# Editing an antibody Fv against a bacterial acyl carrier protein

Target, bacterial acyl carrier protein: MTLQDVLKEAFNMKDSEYTDAQSLMQLEDWDSMNHMVFITQLEEVFGVELSGDEIISLETIGDVKKLLDRKGKTEKI

Starting antibody Fv: VH: EVQLVESGGSVVQPGRALRLSCAASGITSPRSAEYWVRQAPGKGLEWLGVIILIVDRTYYADSVKGRFTISRDNSKNTLYLQMNSLRIEDTAVYYCAKKWLTSSEDRELKEVWGQGTTVTVSS VL: QSVLTQPRSVSGSPGQSVTISCTGTSSDVGVFDYVSWYQQHPGKAPKFMIYDFSKRASGVPDRFSGSKSGNTASLIISGLQAEDEADYYCSSIGSNLTTVFGGGTQLTVL

Here is the predicted structure of the unmutated complex.
């Protein structure tokens, strides 16, 4: 699964919303449950574990990409 | 403005339990972390644990894992620290803190601390 | 668990600059990251000063700055004032997704 696939599955995100500036919490279907699903799926798909500081830093899709890049996980972005 | 007020600190005997409260006022983001830190007399800061609100996850320092529990009452906007099997070395000032990232164009990490509540464990 | 090492004390005269170091040891990815700096005056709660190694918290004077080189973060205080006399702590992501504080540095302004 790619990052785009994880976002679509968790948030029912449209293809047009897959931009670096897109706020996760401003996606139409966003709620706390699908945010929890997103973080868990992100960890599983990319093989990472996120600390609290890392989780709260993820406002936009661009933030997620930067975090994954810092962790050396760019293959599926 | 966000403010935190700790309460529940007292003098207790070893082996007893105590619950601390941290009442928050003001509005922040669900992308926030609330955590407990203690400071023994004349010593440095010791991080105890955190709750990450948006994912409802808790993490604990090894020194308190199994004895201390962090929980939250969202309706009261209040963080708790349940301390069981208290020991003399748990004597400290206990602070709560809240950290969150603003959603504005000038994206900024905010963090506020309470003034602390004192726990004294003595026989 | 990660250890953050700070000098026990530093001193400087009014108007001078001082640097407080915070050095982490880690074999794990992400252990020395999200470094913050805190100021604590006697009897007071810590105050959030610097985050992400170098970003100033709101309301913090620009004479406080931070930097990173390798596994060392630095707090730089320029134009020292008497009110800067305090204890300073760094923090970082620790092992097992926790946070860890350094041991603290006592700054004396002479």
């Amino acid at each position: 699964m790619t990052l785009q696939d994880v976002l679509k599955e968790a948030f029912n995100m449209k293809d047009s919303e897959y931009t670096d500036a897109q706020s996760l919490m401003q996606l139409e279907d966003w709620d706390s449950m699908n945010h929890m699903v997103f973080i868990t799926q992100l960890e599983e798909v990319f093989g990472v574990e996120l600390s609290g500081d890392e989780i709260i830093s993820l406002e936009t899709i661009g933030d997620v990409k930067k975090l994954l890049d810092r962790k050396g996980k760019t293959e599926k972005i | 403005e966000v403010q935190l007020v700790e309460s529940g600190g007292s003098v207790v005997q070893p082996g007893r339990a105590l619950r601390l409260s941290c009442a928050a006022s003001g509005i922040t983001s669900p992308r926030s972390a609330e955590y407990w830190v203690r400071q023994a007399p004349g010593k440095g800061l010791e991080w105890l644990g955190v709750i990450i609100l948006i994912v409802d996850r808790t993490y604990y320092a090894d020194s308190v894992k199994g004895r201390f529990t962090i929980s939250r009452d969202n309706s009261k906007n209040t963080l708790y620290l349940q301390m069981n099997s208290l020991r003399i070395e748990d004597t400290a000032v206990y602070y709560c803190a809240k950290k969150w990232l603003t959603s504005s164009e000038d994206r900024e990490l905010k963090e506020v601390w309470g003034q602390g509540t004192t726990v004294t464990v003595s026989s | 668990q990660s250890v953050l090492t700070q000098p026990r004390s530093v001193s400087g005269s009014p108007g001078q600059s001082v640097t407080i170091s915070c050095t982490g040891t880690s074999s794990d990815v992400g252990v020395f990251d999200y470094v913050s700096w805190y100021q604590q005056h006697p009897g007071k709660a810590p105050k959030f000063m610097i985050y992400d190694f170098s970003k100033r918290a709101s309301g913090v004077p620009d004479r406080f700055s931070g930097s990173k080189s390798g596994n060392t973060a630095s707090l730089i205080i320029s134009g020292l004032q008497a009110e800067d006399e305090a204890d300073y702590y760094c923090s970082s992501i620790g092992s097992n997704l926790t946070t860890v504080f350094g041991g603290g540095t006592q700054l004396t302004v002479l």

The site combines a largely nonpolar target patch (Met25, Trp30, His35, Met36, Ile39, Ile55, Ile56) with an acid-rich stretch from Glu49 to Asp63 and nearby Arg70. Antibody residues are marked heavy or light and numbered sequentially along each chain. All structures and binding outcomes here are predicted, not measured. Each mutant is built on, and compared with, the best design so far, called the incumbent.

## 1. Heavy Ser32Lys/Arg107Tyr

Consider heavy Ser32Lys/Arg107Tyr, which is predicted to worsen binding greatly. Heavy Arg107 originally forms salt bridges with target Glu59 and Asp63, which neutral tyrosine cannot do, while heavy Ser32 only grazes target Ile56. The mutant yields no reliable pose, so its contacts are unknown.

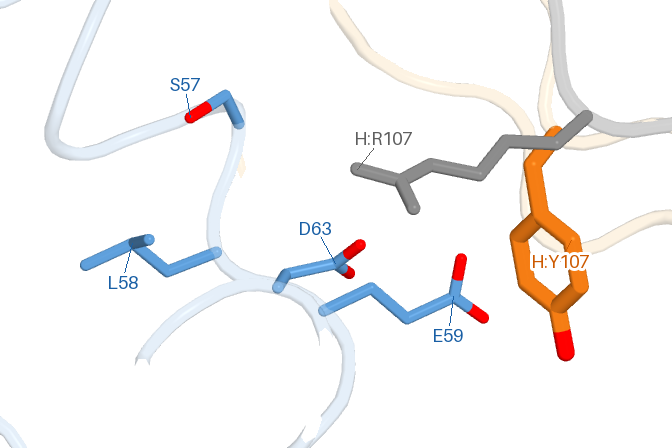
Heavy Arg107Tyr overlaid on the earlier pose near target Ser57, Glu59 and Asp63, with the old side chain gray, the new orange and target residues blue. Each close-up shows one of several predicted models, with close polar atoms joined by dashes; the description keeps to bonds found in a majority of the models.

## 2. Heavy Ser29Thr, light Leu97Val

Heavy Ser29Thr with light Leu97Val is expected to raise affinity. Light Val97 keeps leucine's contacts with target Glu49, Leu50 and Ser51, and heavy Thr29 makes no lasting contact. The gain may be indirect: light Asp52 now pairs with target Arg70, and heavy Tyr59 rests against target Ser51. This mutant becomes the incumbent.

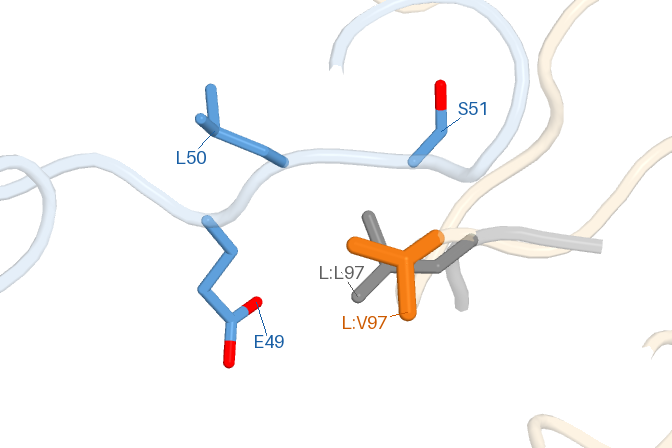
Light Leu97Val beside target Glu49, Leu50 and Ser51.

## 3. Heavy Ile54Val/Arg107Gly, light Asp52Asn

Heavy Ile54Val/Arg107Gly with light Asp52Asn appears highly detrimental to predicted binding. The shorter heavy Val54 still meets target His35 but no longer Trp30. Heavy Gly107 forfeits the salt bridges to target Glu59 and Asp63, and light Asn52 the one to Arg70. Any of these losses could contribute.

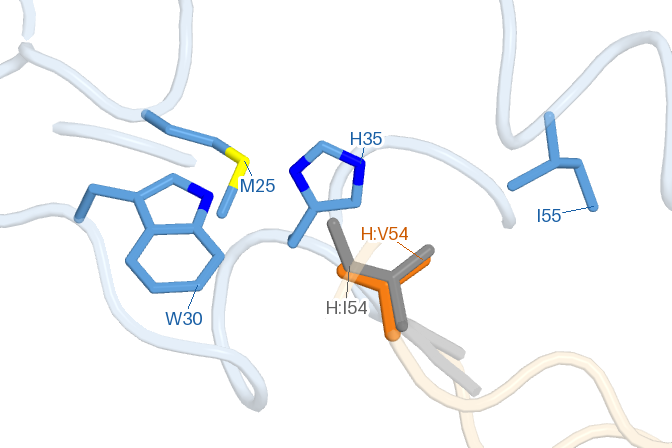
Heavy Ile54Val near target Met25, Trp30, His35 and Ile55.

## 4. Heavy Arg31Lys/Ser103Val

The effect of heavy Arg31Lys/Ser103Val on predicted binding, judged against the incumbent, is a reduction. Heavy Lys31 bridges to target Glu59 and hydrogen-bonds to the Leu58 backbone instead of Ile56, while heavy Arg107 loses its own Glu59 bridge. Heavy Val103 makes no lasting contact. Charge alone may not replace arginine's broad hydrogen-bonding group.

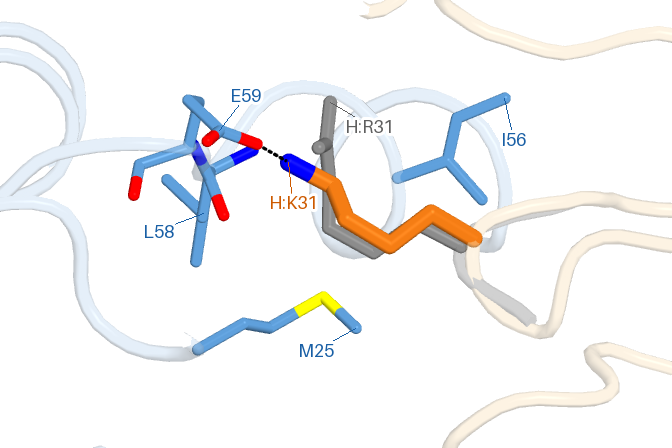
Heavy Arg31Lys among target Met25, Ile56, Leu58 and Glu59.

## 5. Heavy Arg107Tyr, light Tyr34Arg

Consider heavy Arg107Tyr with light Tyr34Arg, which sharply worsens modelled binding. Heavy Tyr107 touches target Glu59 but lacks the salt bridges. Light Arg34 stays against target Asp53 and Glu54 and hydrogen-bonds to Ser57, yet gives up tyrosine's contact with Arg70, an unlikely partner for another positive charge.

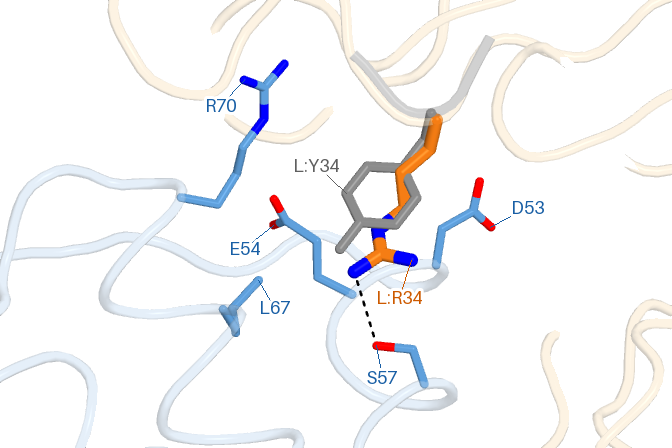
Light Tyr34Arg near target Asp53, Glu54, Ser57 and Arg70.

## 6. Heavy Arg31Gln/Ile54Tyr

Heavy Arg31Gln/Ile54Tyr is expected to lower affinity substantially. Heavy Gln31 retains target Met25 but loses Leu58, Glu59 and the Ile56 backbone hydrogen bond. Heavy Tyr54 keeps target His35 and loses Trp30, as valine did, suggesting that this spot depends on shape more than bulk.

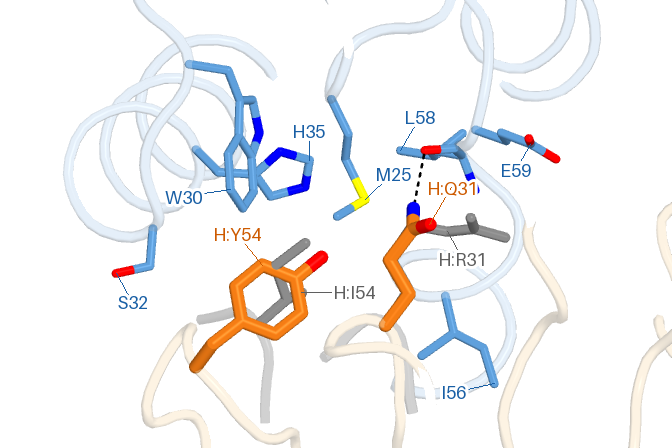
Heavy Arg31Gln/Ile54Tyr with target Met25, Trp30, His35, Ile56 and Glu59.

## 7. Heavy Ile52Leu, light Thr99Asp

Heavy Ile52Leu with light Thr99Asp appears very harmful to computed binding. Heavy Leu52 preserves the contacts with target Gly52 and Ile55, although heavy Val55 slips off target Ile39 and Ile55. Light Asp99 puts a negative charge beside target Asp53, which threonine only brushed. Repulsion and disturbed packing are both plausible causes.

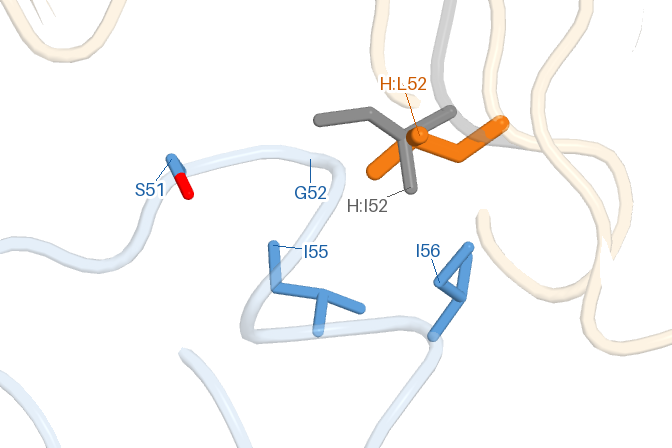
Heavy Ile52Leu beside target Ser51, Gly52, Ile55 and Ile56.

## 8. Heavy Thr29Ala/Arg31Thr/Ser32Asp

The predicted effect of heavy Thr29Ala/Arg31Thr/Ser32Asp is a large reduction in binding. Heavy Thr31 holds none of arginine's contacts with target Met25, Ile56, Leu58 and Glu59, the likeliest cause. Heavy Ala29 remains out of contact, and heavy Asp32 only skims target Ile56 while adding negative charge near an acidic surface.

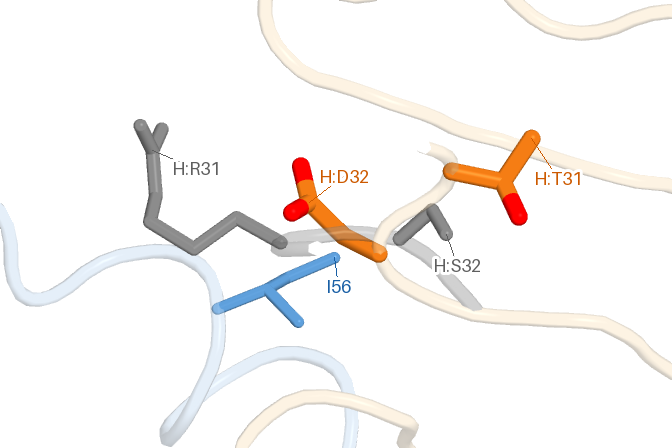
Heavy Arg31Thr/Ser32Asp near target Ile56, with the earlier binder overlaid on the new pose.

## 9. Heavy Ile52Asn/Tyr59Leu

Consider heavy Ile52Asn/Tyr59Leu, which is predicted to weaken binding severely. In the incumbent, heavy Ile52 lies against target Gly52 and Ile55, and heavy Tyr59 hydrogen-bonds to the target Leu50 backbone. Polar asparagine seems ill suited to the first role, and leucine has no hydroxyl for the second. No dependable pose emerges to check either explanation.

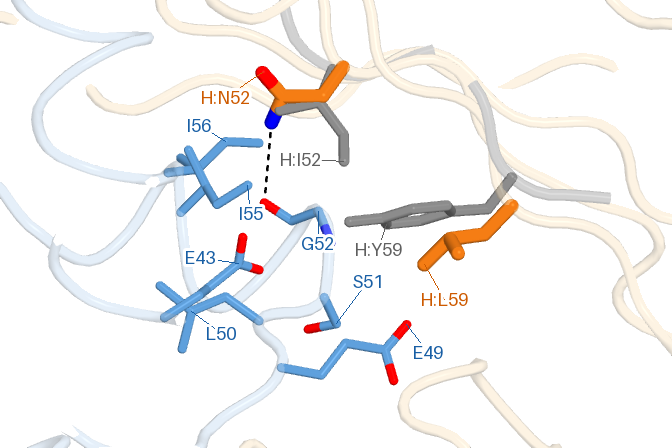
Heavy Ile52Asn/Tyr59Leu with target Leu50, Ser51, Gly52 and Ile55.

## 10. Light Asp52Asn/Ile93Glu

Light Asp52Asn/Ile93Glu is expected to lower affinity greatly. Light Asn52 again loses the salt bridge to target Arg70. Light Glu93 stays on target Ser51 and hydrogen-bonds to the Gly52 backbone, but brings like charge close to Asp53. Heavy Ile52 also leaves target Gly52 and Ile55, so the disruption seems to cross the interface.

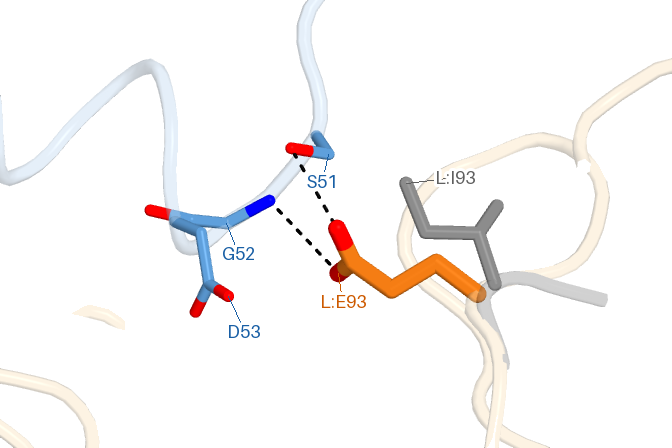
Light Ile93Glu near target Ser51, Gly52 and Asp53, with the earlier binder overlaid on the new pose.

## 11. Heavy Ala33Leu/Val55Ile

Heavy Ala33Leu/Val55Ile appears beneficial to predicted binding. Where alanine hardly reached target Ile56, heavy Leu33 contacts Gly52, Asp53 and Ile56. Heavy Ile55 adds target His35 to valine's contacts with Met36, Ile39 and Ile55. The larger aliphatic side chains probably fill spare room, and heavy Arg31 gains a salt bridge to target Glu59. Both edits enter the incumbent.

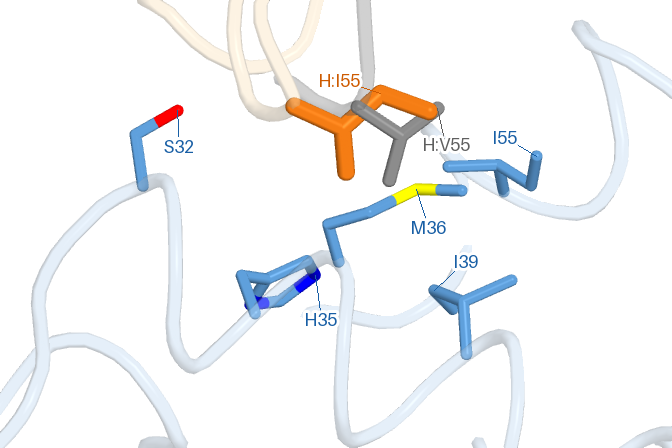
Heavy Val55Ile among target His35, Met36, Ile39 and Ile55.

## 12. Heavy Arg31Val/Leu33Phe/Ser104Asn

The effect of heavy Arg31Val/Leu33Phe/Ser104Asn on modelled binding is a steep reduction. The pose shifts: heavy Val31 meets target Trp30, His35 and Ile56 but lacks arginine's hydrogen bond and salt bridge, and heavy Ile54 leaves target Met25 and Trp30. Heavy Phe33 keeps leucine's partners, and heavy Asn104 makes no lasting contact. Losing arginine or accommodating the ring could drive the shift.

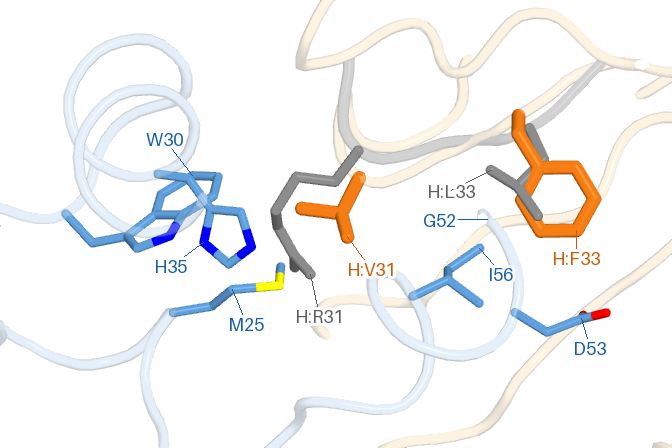
Heavy Arg31Val/Leu33Phe with target Trp30, His35, Gly52, Asp53 and Ile56, the earlier binder overlaid on the new pose.

## 13. Heavy Ile52Thr/Arg107Lys

Consider heavy Ile52Thr/Arg107Lys, which worsens predicted binding. The smaller heavy Thr52 keeps target Gly52 but loses Ile55. Heavy Lys107 still bridges to target Glu59, but not to Asp63, and drops the Ser57 backbone hydrogen bond. Arginine's forked tip seems better able to span these partners.

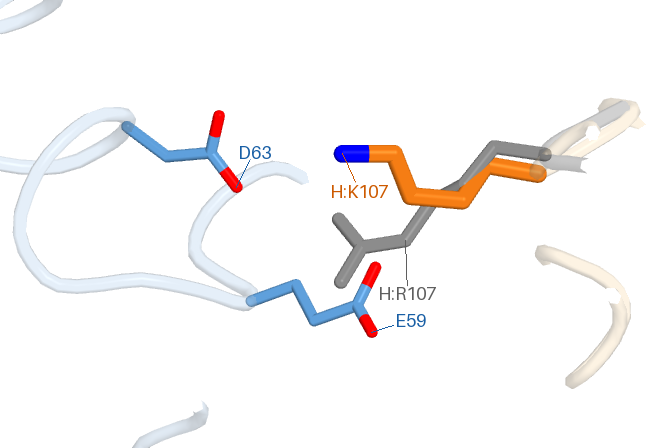
Heavy Arg107Lys near target Glu59 and Asp63, with the earlier binder overlaid on the new pose.

## 14. Heavy Ile55Leu/Asp56Phe

Heavy Ile55Leu/Asp56Phe is expected to lower affinity. Heavy Leu55 touches the same target residues as isoleucine (His35, Met36, Ile39 and Ile55), and heavy position 56 has no steady partner before or after. The contacts do not explain the decline.

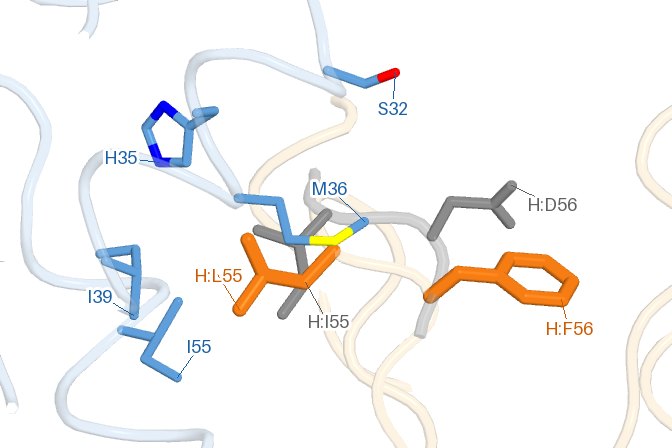
Heavy Ile55Leu/Asp56Phe near target His35, Met36, Ile39 and Ile55.

## 15. Light Val31Gly/Ile93Ser/Val97Leu

Light Val31Gly/Ile93Ser/Val97Leu appears beneficial to computed binding. Light Leu97, the starting residue restored, reaches target Ile55 as well as Ser51. Light Ser93 eases away from target Ser51, and light Gly31 stays out of contact. The smaller serine may make room for leucine, which would reconcile this result with mutant 2, though no edit is tested alone. This mutant becomes the incumbent.

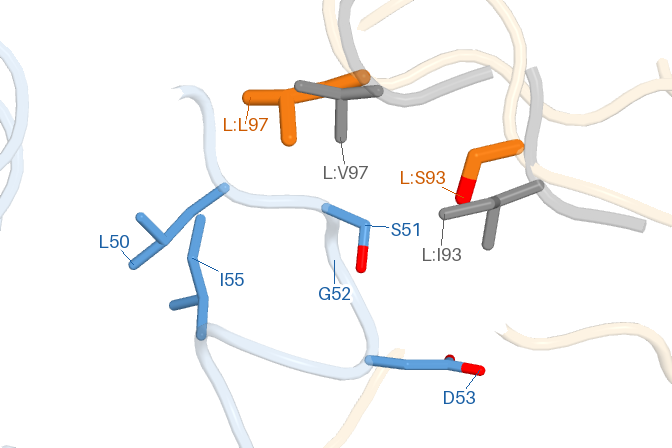
Light Ile93Ser/Val97Leu beside target Leu50, Ser51, Gly52, Asp53 and Ile55.

## 16. Light Asp33Asn/Tyr34Phe

The effect of light Asp33Asn/Tyr34Phe on predicted binding is a large reduction. Light Asn33 removes a like-charge encounter with target Glu54, but also a salt bridge to Arg70. Light Phe34 contacts target Asp53 and Glu54 but, lacking a hydroxyl, loses the hydrogen bonds to Glu54 and Arg70. The lost polar bonds probably outweigh the relieved repulsion.

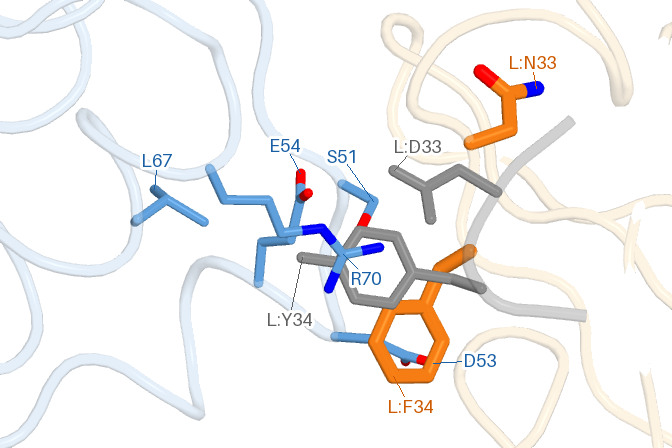
Light Asp33Asn/Tyr34Phe near target Asp53, Glu54 and Arg70.

## The resulting design

Mutant 15 is the best overall, with a confidently modelled interface and far better predicted binding than the start. It carries heavy Ser29Thr/Ala33Leu/Val55Ile and light Val31Gly/Ile93Ser.

Final sequences: VH: EVQLVESGGSVVQPGRALRLSCAASGITTPRSLEYWVRQAPGKGLEWLGVIILIIDRTYYADSVKGRFTISRDNSKNTLYLQMNSLRIEDTAVYYCAKKWLTSSEDRELKEVWGQGTTVTVSS VL: QSVLTQPRSVSGSPGQSVTISCTGTSSDVGGFDYVSWYQQHPGKAPKFMIYDFSKRASGVPDRFSGSKSGNTASLIISGLQAEDEADYYCSSSGSNLTTVFGGGTQLTVL

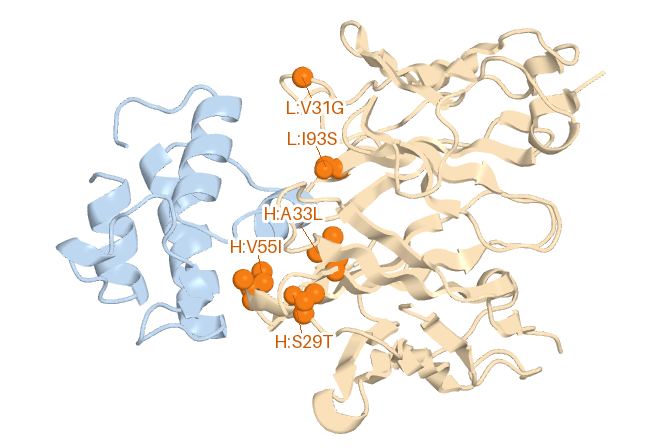
The final complex, with the target pale blue, the binder pale orange and side chains that differ from the start as orange spheres.

## What the target wants

Every mutant combines edits, so preferences at single positions are inferences. On the nonpolar patch, the predictions favor well-fitted aliphatic side chains: heavy Leu33 against target Gly52 and Ile56, heavy Ile52 and light Leu97 against Ile55, heavy Ile54 against Met25, Trp30 and His35, and heavy Ile55 against His35 and Met36.

Around it, they favor complementary charge. Heavy Arg31 and Arg107 engage target Glu59 and nearby backbone, with heavy Arg107 also reaching Asp63, and heavy Lys99 pairs with target Asp53. Light Asp33, Asp52 and the hydroxyl of light Tyr34 hold target Arg70.

The predictions argue against replacing either arginine, even with lysine, stripping target Arg70 of its polar partners, placing acids at light 93 or 99 beside target Asp53, and swapping the fitted heavy-chain aliphatic residues for smaller, polar or aromatic ones.